The target is NADH-flavin reductase from Leuconostoc mesenteroides.

Target sequence: MEKDAFALTKEELLQFDVIINAFATAPALAYRHIDLAAYLIGLFRETIVPRLIFILGAGSLMTGEDNHLLLEDLKKLPDAASWVSIPDNQKKELDFLRNIDNVNWTGVSPGITFQAGEATQYKLGTDYLLFGEDNESVTNSGTMAKAIVSEIIKPSSEKSVSQWLMLNSLNKRATFL

Starting binder sequence: MSEALRIILDATRVDPDAPLDERERRRFRVRFRLIRQIVEIFRPYGRRNDQRFEIRILFLDRDPDGEPELVDERIEVLR

Modelled complex:
């Protein structure tokens, strides 16, 4: 029997202290990111546990001197029409989450480039795209893993409030050993 | 007795029978690597701090280069 995240029941999920949502869709089904966020939030209104951690996307971060969404730049890329519905719907997912104040949730976004790699040093931010010393916005998977584990062990915020965290590798090229 | 910190990692994909293009396969590889790296960080932390973790991983695909399939994997990180 095949399962996806929508098959997880409140009873099953109540056994956990932390839910990490790395759910994905094909571009044609990107609206399901919003659906799943609403489902999980709906299960846990007025609770502190479990903590919900959503892996989001850089399209929802602001950049440039005019503070525009990165999503606006992504829409201009060649063949964006074949994939951009994903960051577009993740922005809508974040918009939904930002209005939730009675569930313990945290959003985490990589930089512009999210790639497989070993953990590096990193910066955290909130609503704005971050760049490393090489003026690149890159997050290795290991760096994201380190930051998520750190957040689980030593939470940076109150449990009932919205939180938006952004990760960026500082010295990824220097640590590629 | 729940001395363990219990974590579920949802790495599932809606419509698991849908074909994956090259961009989706690349994103899946990154996500797969991320999930495994999270577990690998918890292991030494748990031993060093005498902290148990119970980690349940739900994957769409067990092999980042293979055909997608749902995986329900449970990992206990002991003291």

All structures and binding effects described here are computed, not measured.

## Mutant 1

The binder's alanine 4 changes to proline, isoleucine 8 to valine and aspartate 65 to alanine. Only Ile8, on the first strand, has substantial contacts, resting against target Leu13, Phe16 and Ile19.

Predicted affinity is essentially unchanged, so the starting binder remains the parent sequence. Val8 loses target Leu13 but keeps the backbone hydrogen bonds to Val18 and Ile20, which may matter more.

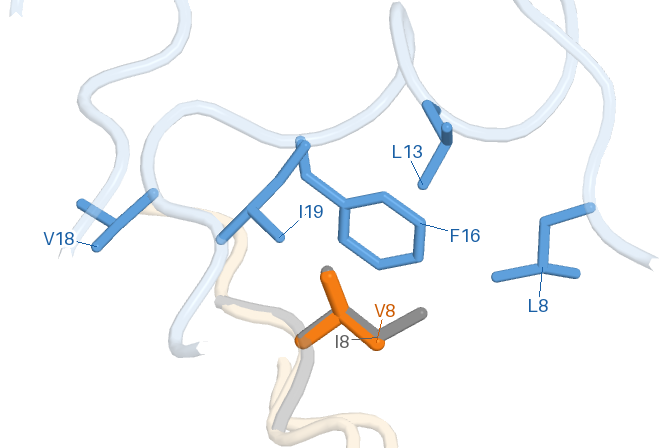
Isoleucine 8 to valine near target Leu13, Phe16 and Ile19, with the old side chain gray, the new one orange and target residues blue. These views use one predicted model apiece and draw its polar contacts as dashes; a bond that most other predictions lack is treated as absent in the text.

## Mutant 2

Here the mutations are aspartate 10 to phenylalanine, arginine 27 to isoleucine and arginine 62 to leucine. Asp10 touches target Ala5 and pairs with the target's backbone, Arg27 grazes target Ile86, and Arg62 has no stable partner.

This mutant outperforms in silico and becomes the parent sequence. Phe10 adds contacts with target Leu8, Ile19 and Asn21, while binder Ile27 and Leu62 touch little or nothing. Replacing a charge with a ring among hydrophobic residues plausibly helps, although no mutation is tested alone.

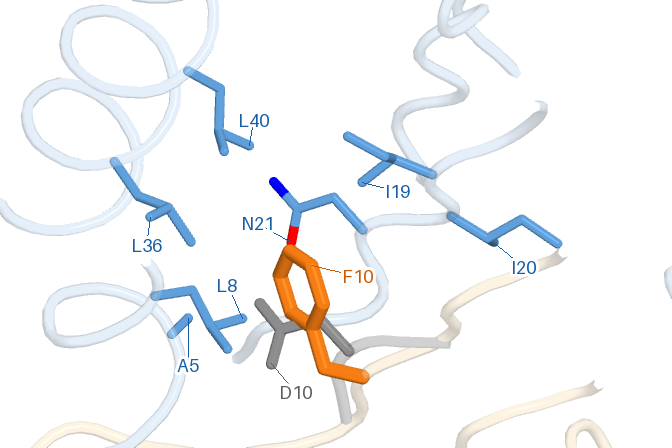
Aspartate 10 to phenylalanine, with target Leu8, Ile19 and Asn21.

## Mutant 3

Phenylalanine 28 changes to tyrosine, phenylalanine 42 to leucine and leucine 62 to serine. On the binder's helix, Phe28 meets target Ala24, and Phe42 covers target Val149, Ile152 and Ile153.

The prediction is a near tie, and the parent sequence stays. Leu42 retains only Val149, perhaps offset by new hydrogen bonds from Tyr28 to target Ala26 and from Ser62's backbone to target Arg32.

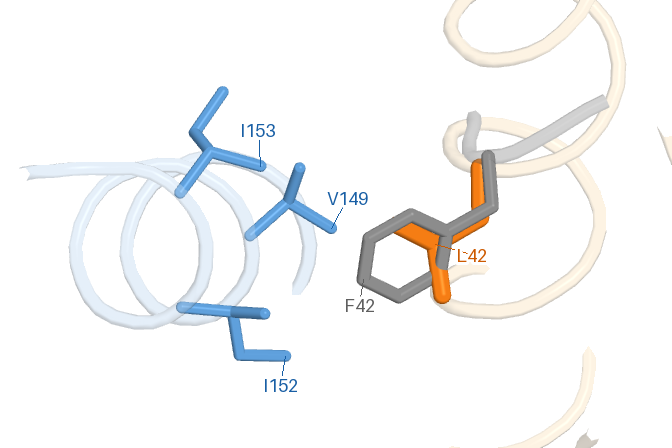
Phenylalanine 42 to leucine beside target Val149, Ile152 and Ile153.

## Mutant 4

This mutant combines isoleucine 8 to leucine with glutamate 24 to phenylalanine. Ile8 contacts target Leu8, Leu13, Phe16 and Ile19, and Glu24 hydrogen-bonds to the backbone of target Ala26.

Expected affinity holds steady, and neither mutation is kept. The new leucine loses target Leu8 and Leu13, while Phe24 trades the hydrogen bond for target Pro27, Trp83 and Ile86. Gains and losses may cancel.

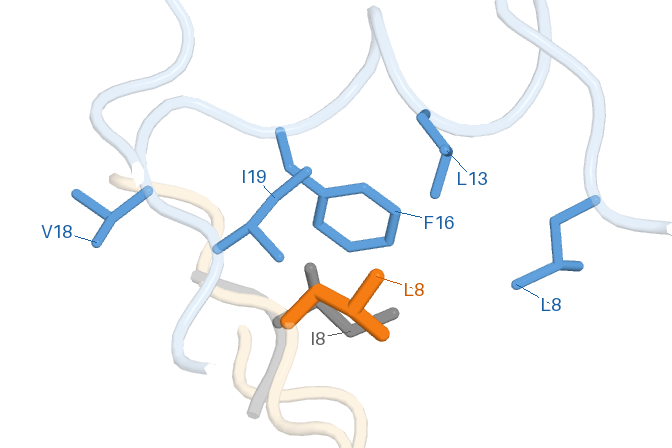
Isoleucine 8 to leucine among target Leu8, Leu13, Phe16 and Ile19.

## Mutant 5

Isoleucine 8 to valine returns, alongside leucine 9 to phenylalanine. Ile8 occupies the same hydrophobic patch, and Leu9 lies against target Ile20.

The pair is expected to enhance affinity and enters the parent sequence. Val8 keeps target Phe16 and Ile19, Phe9 stays on Ile20, and binder Phe10 exchanges target Ala5 and Asn21 for Leu13 and Leu40. The strand may sit better overall, but neither mutation can take sole credit.

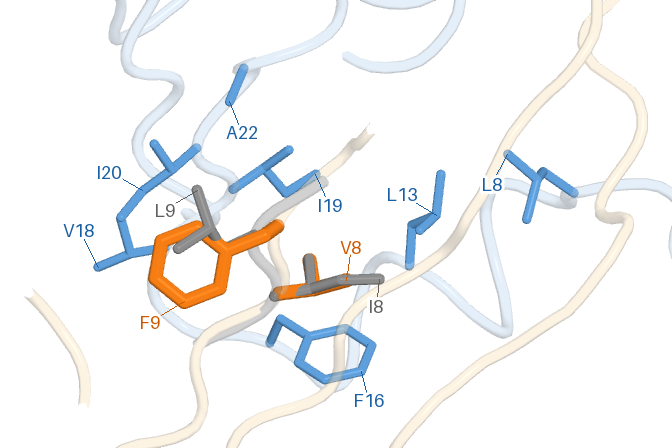
Isoleucine 8 to valine and leucine 9 to phenylalanine, with target Phe16, Ile19 and Ile20.

## Mutant 6

Alanine 11 changes to glycine and arginine 56 to serine. Ala11 brushes target Phe23, while Arg56, on the second strand, leans on target Phe16.

The mutant comes out behind in the prediction and is dropped. Both contacts persist, so they do not explain the loss. Glycine's flexibility might loosen the first strand.

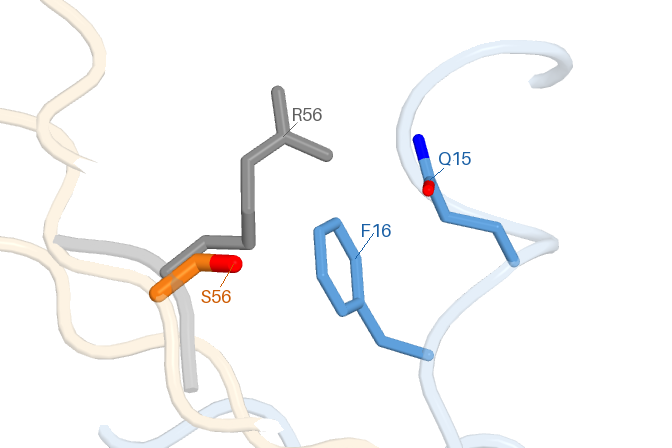
Arginine 56 to serine near target Gln15 and Phe16.

## Mutant 7

The mutations are glutamate 24 to threonine, aspartate 63 to glutamate and proline 64 to glycine. Only Glu24 steadily touches the target, at Ala26 and Pro27.

Modelled binding is much the same, leaving the parent sequence in place. Thr24 keeps Ala26 alone, suggesting that the Pro27 contact is dispensable.

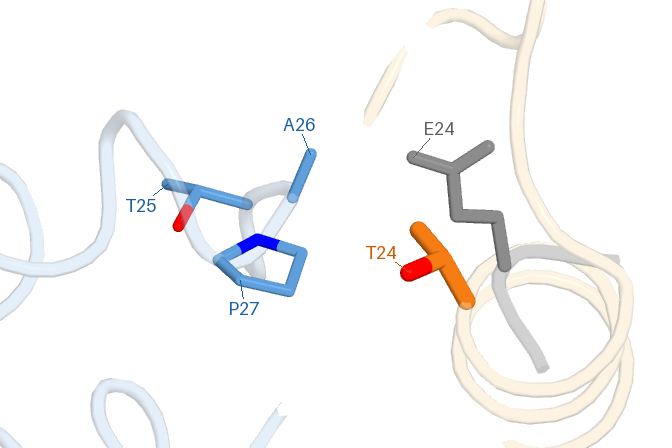
Glutamate 24 to threonine beside target Thr25, Ala26 and Pro27.

## Mutant 8

Leucine 5 changes to glycine, isoleucine 38 to glutamine and glutamate 69 to isoleucine. Leu5 touches target Asp17, Ile38 nestles against target Ala145, Ile148 and Val149, and Glu69 skims target Lys3.

This mutant is predicted to bind far more weakly and is discarded. Its placement on the target is too uncertain to assign contacts. A polar glutamine could disrupt the hydrophobic packing between helices, and glycine could destabilize the strand.

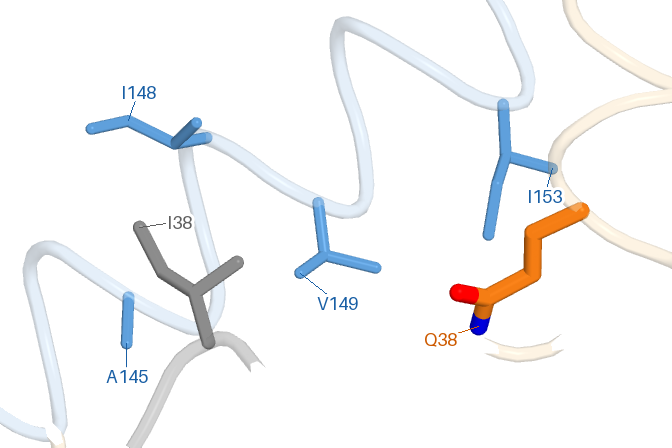
Isoleucine 38 to glutamine, overlaid on the parent's pose, with target Ala145, Ile148 and Val149.

## Mutant 9

Leucine 62 to threonine accompanies proline 64 to glutamate. Leu62 now touches target Phe23, whereas Pro64, in a loop, makes no lasting contact.

The prediction hardly moves, and the parent sequence stands. Thr62 meets target Leu29 instead, suggesting a tolerant position.

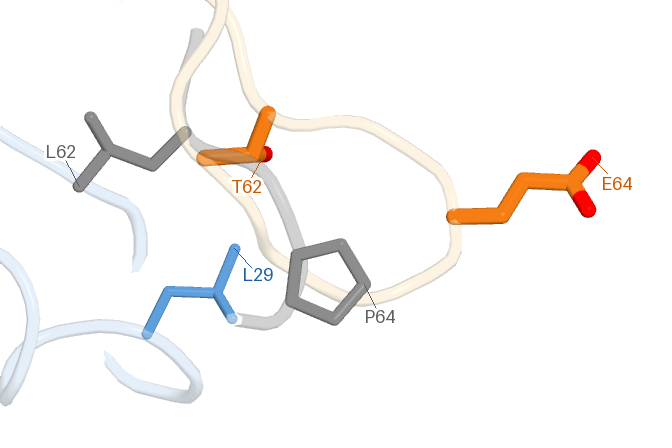
Leucine 62 to threonine and proline 64 to glutamate, with target Leu29 and the parent overlaid on the mutant's pose.

## Mutant 10

Leucine 5 changes to histidine, phenylalanine 10 to isoleucine and arginine 56 to tyrosine. Leu5 and Arg56 touch target Asp17 and Phe16 respectively, and Phe10 sits among target Leu8, Leu13, Ile19, Leu36 and Leu40.

The combination underperforms in silico and is set aside. His5 and Tyr56 keep those partners, but Ile10 loses Leu13 and Leu36. Underfilling this pocket is one plausible cause.

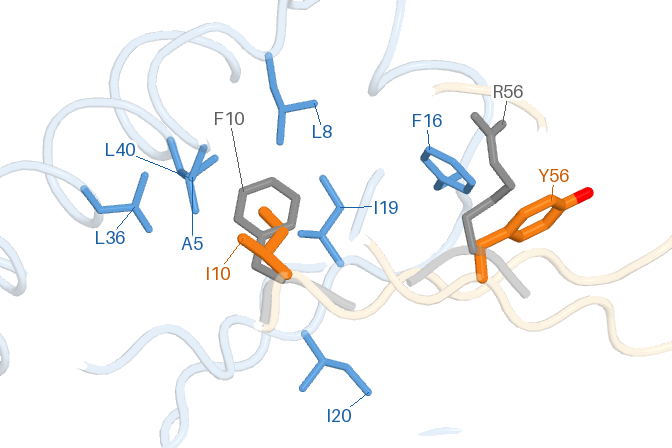
Phenylalanine 10 to isoleucine and arginine 56 to tyrosine, with target Phe16, Ile19, Leu36 and Leu40.

## Mutant 11

Here leucine 5 changes to isoleucine and arginine 31 to phenylalanine. Leu5 contacts target Asp17. Arg31, on the helix, hydrogen-bonds to the backbone of target Ala22 and Phe23 and touches Ala24 and Ile55.

Computed affinity stays level, so neither is adopted. Ile5 only grazes Asp17. Phe31 lies against target Ala22, Ala24, Ile55 and Phe114, and this packing may compensate for the lost hydrogen bonds.

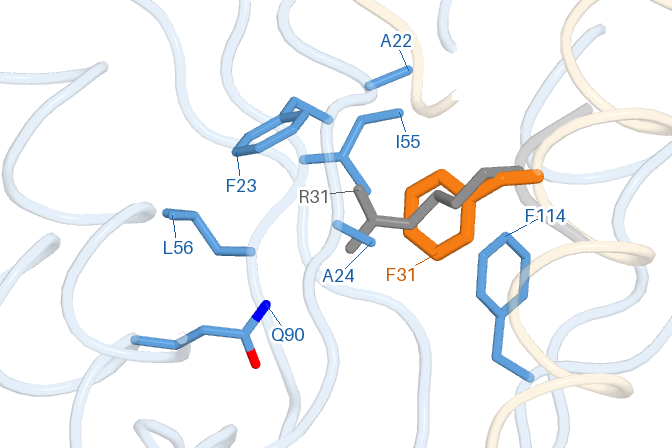
Arginine 31 to phenylalanine among target Ala22, Ala24, Ile55 and Phe114.

## Mutant 12

Arginine 6 to aspartate now joins arginine 31 to phenylalanine. Arg6 rests on target Gln15 and Phe16 and pairs with the backbone of Asp17 and Val18, while Arg31 bonds to target Ala22 and Phe23.

These mutations are expected to reduce affinity sharply and are rejected. Asp6 keeps the backbone pairing but loses Gln15 and puts a negative charge beside target Asp17. Since Phe31 makes the same contacts as in mutant 11, charge repulsion is the likelier cause.

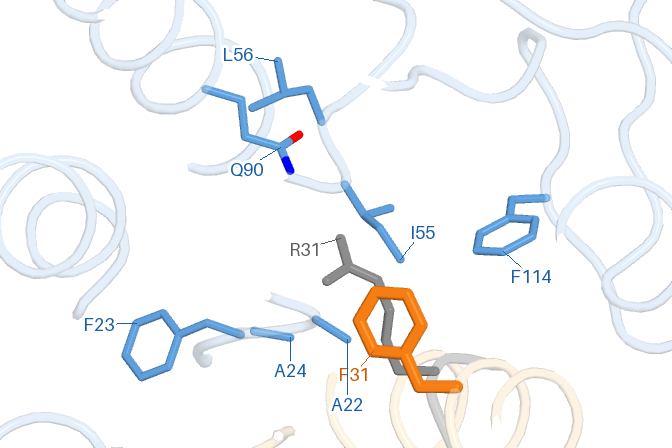
Arginine 31 to phenylalanine, with target Ala22, Phe23, Ile55 and Phe114.

## Mutant 13

Alanine 4 changes to serine, phenylalanine 9 to leucine and isoleucine 41 to threonine. Ala4 scarcely reaches target Asp17, Phe9 contacts target Ile20, and Ile41 spans target Ala145, Lys146 and Val149.

Mutant and parent sequence perform alike in silico, and the parent is retained. Thr41 keeps only Val149, while Leu9 still meets Ile20, so position 9 may not need a ring.

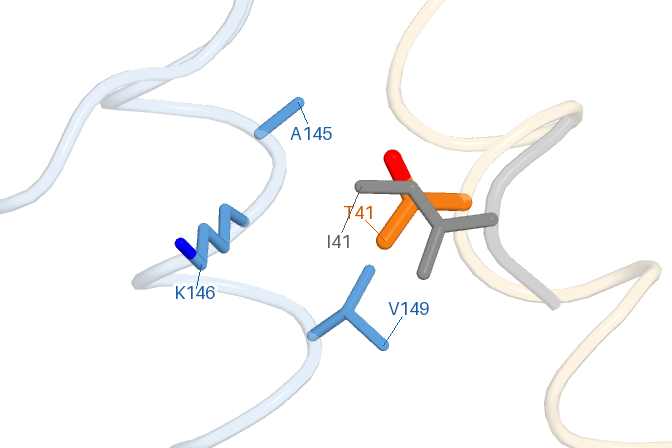
Isoleucine 41 to threonine beside target Ala145, Lys146 and Val149.

## Mutant 14

The mutations are isoleucine 7 to leucine, isoleucine 27 to valine and glutamine 37 to tyrosine. Ile7 presses on target Val18 and Ile20, and Ile27 brushes target Ala24 and Ile86. Gln37 hydrogen-bonds to target Ser141 and the backbone of Gly117 and Gly142.

The prediction puts this mutant far behind, and it is dropped. Leu7 and Val27 make only glancing contacts, and Tyr37 touches glutamine's partners without hydrogen bonding. Looser strand packing, the lost bonds or both could be responsible.

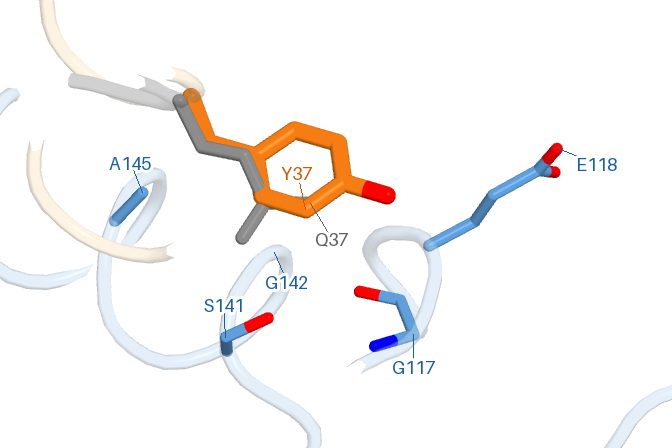
Glutamine 37 to tyrosine near target Gly117, Ser141 and Gly142.

## Mutant 15

Valine 8 changes to threonine, valine 30 to serine and leucine 70 to valine. Val8 touches target Phe16 and Ile19, Val30 meets target Phe114 and Gln115, and Leu70 skims target Lys3 and Leu8.

Weaker binding is predicted, so the parent sequence stays. Thr8 keeps its contacts but brings a hydroxyl into a hydrophobic patch, Ser30 hardly reaches Phe114, and Val70 has no steady partner. Added polarity and lost packing may both contribute.

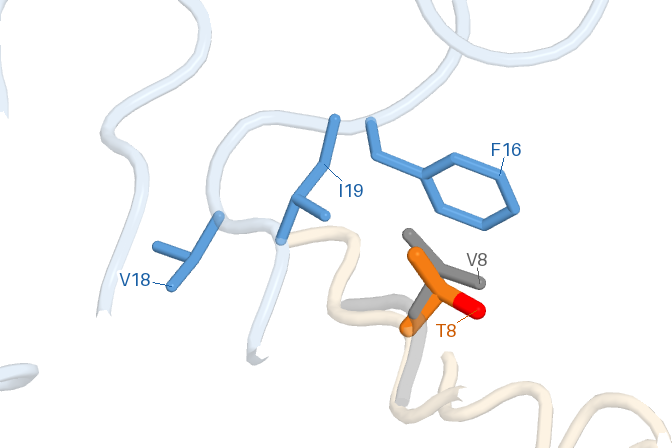
Valine 8 to threonine beside target Phe16, Val18 and Ile19.

## The resulting design

Mutant 5 is the best overall and is predicted to bind far more tightly than the starting binder. It carries aspartate 10 to phenylalanine, arginine 27 to isoleucine, arginine 62 to leucine, isoleucine 8 to valine and leucine 9 to phenylalanine.

Final sequence: MSEALRIVFFATRVDPDAPLDERERRIFRVRFRLIRQIVEIFRPYGRRNDQRFEIRILFLDLDPDGEPELVDERIEVLR

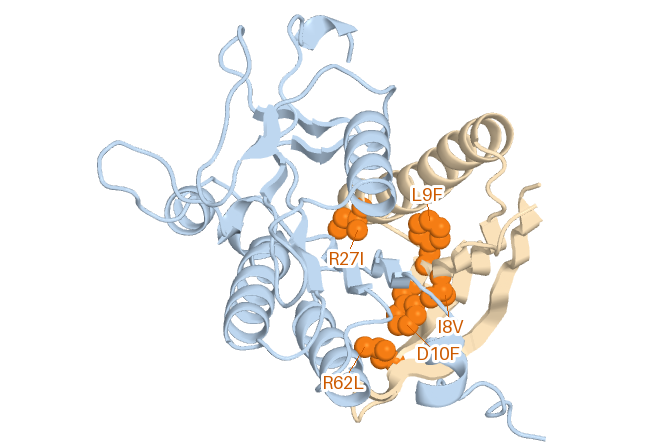
The final complex, with the target pale blue, the binder pale orange and side chains that differ from the start as orange spheres.

The predictions favor a binder strand that pairs with the target's backbone between Asp17 and Phe23. It carries hydrophobic side chains at positions 7 to 9 and a large one, such as phenylalanine, at 10. On the binder's helix, they favor nonpolar residues at 30 and 38 and a hydrogen-bonding glutamine at 37. Binder positions 24, 31, 41, 42 and 62 appear more tolerant.

The predictions argue against a negative charge at binder position 6, glycine in the first strand, and polar residues at 8, 30 or 38, though each preference is inferred from mutations made in combination.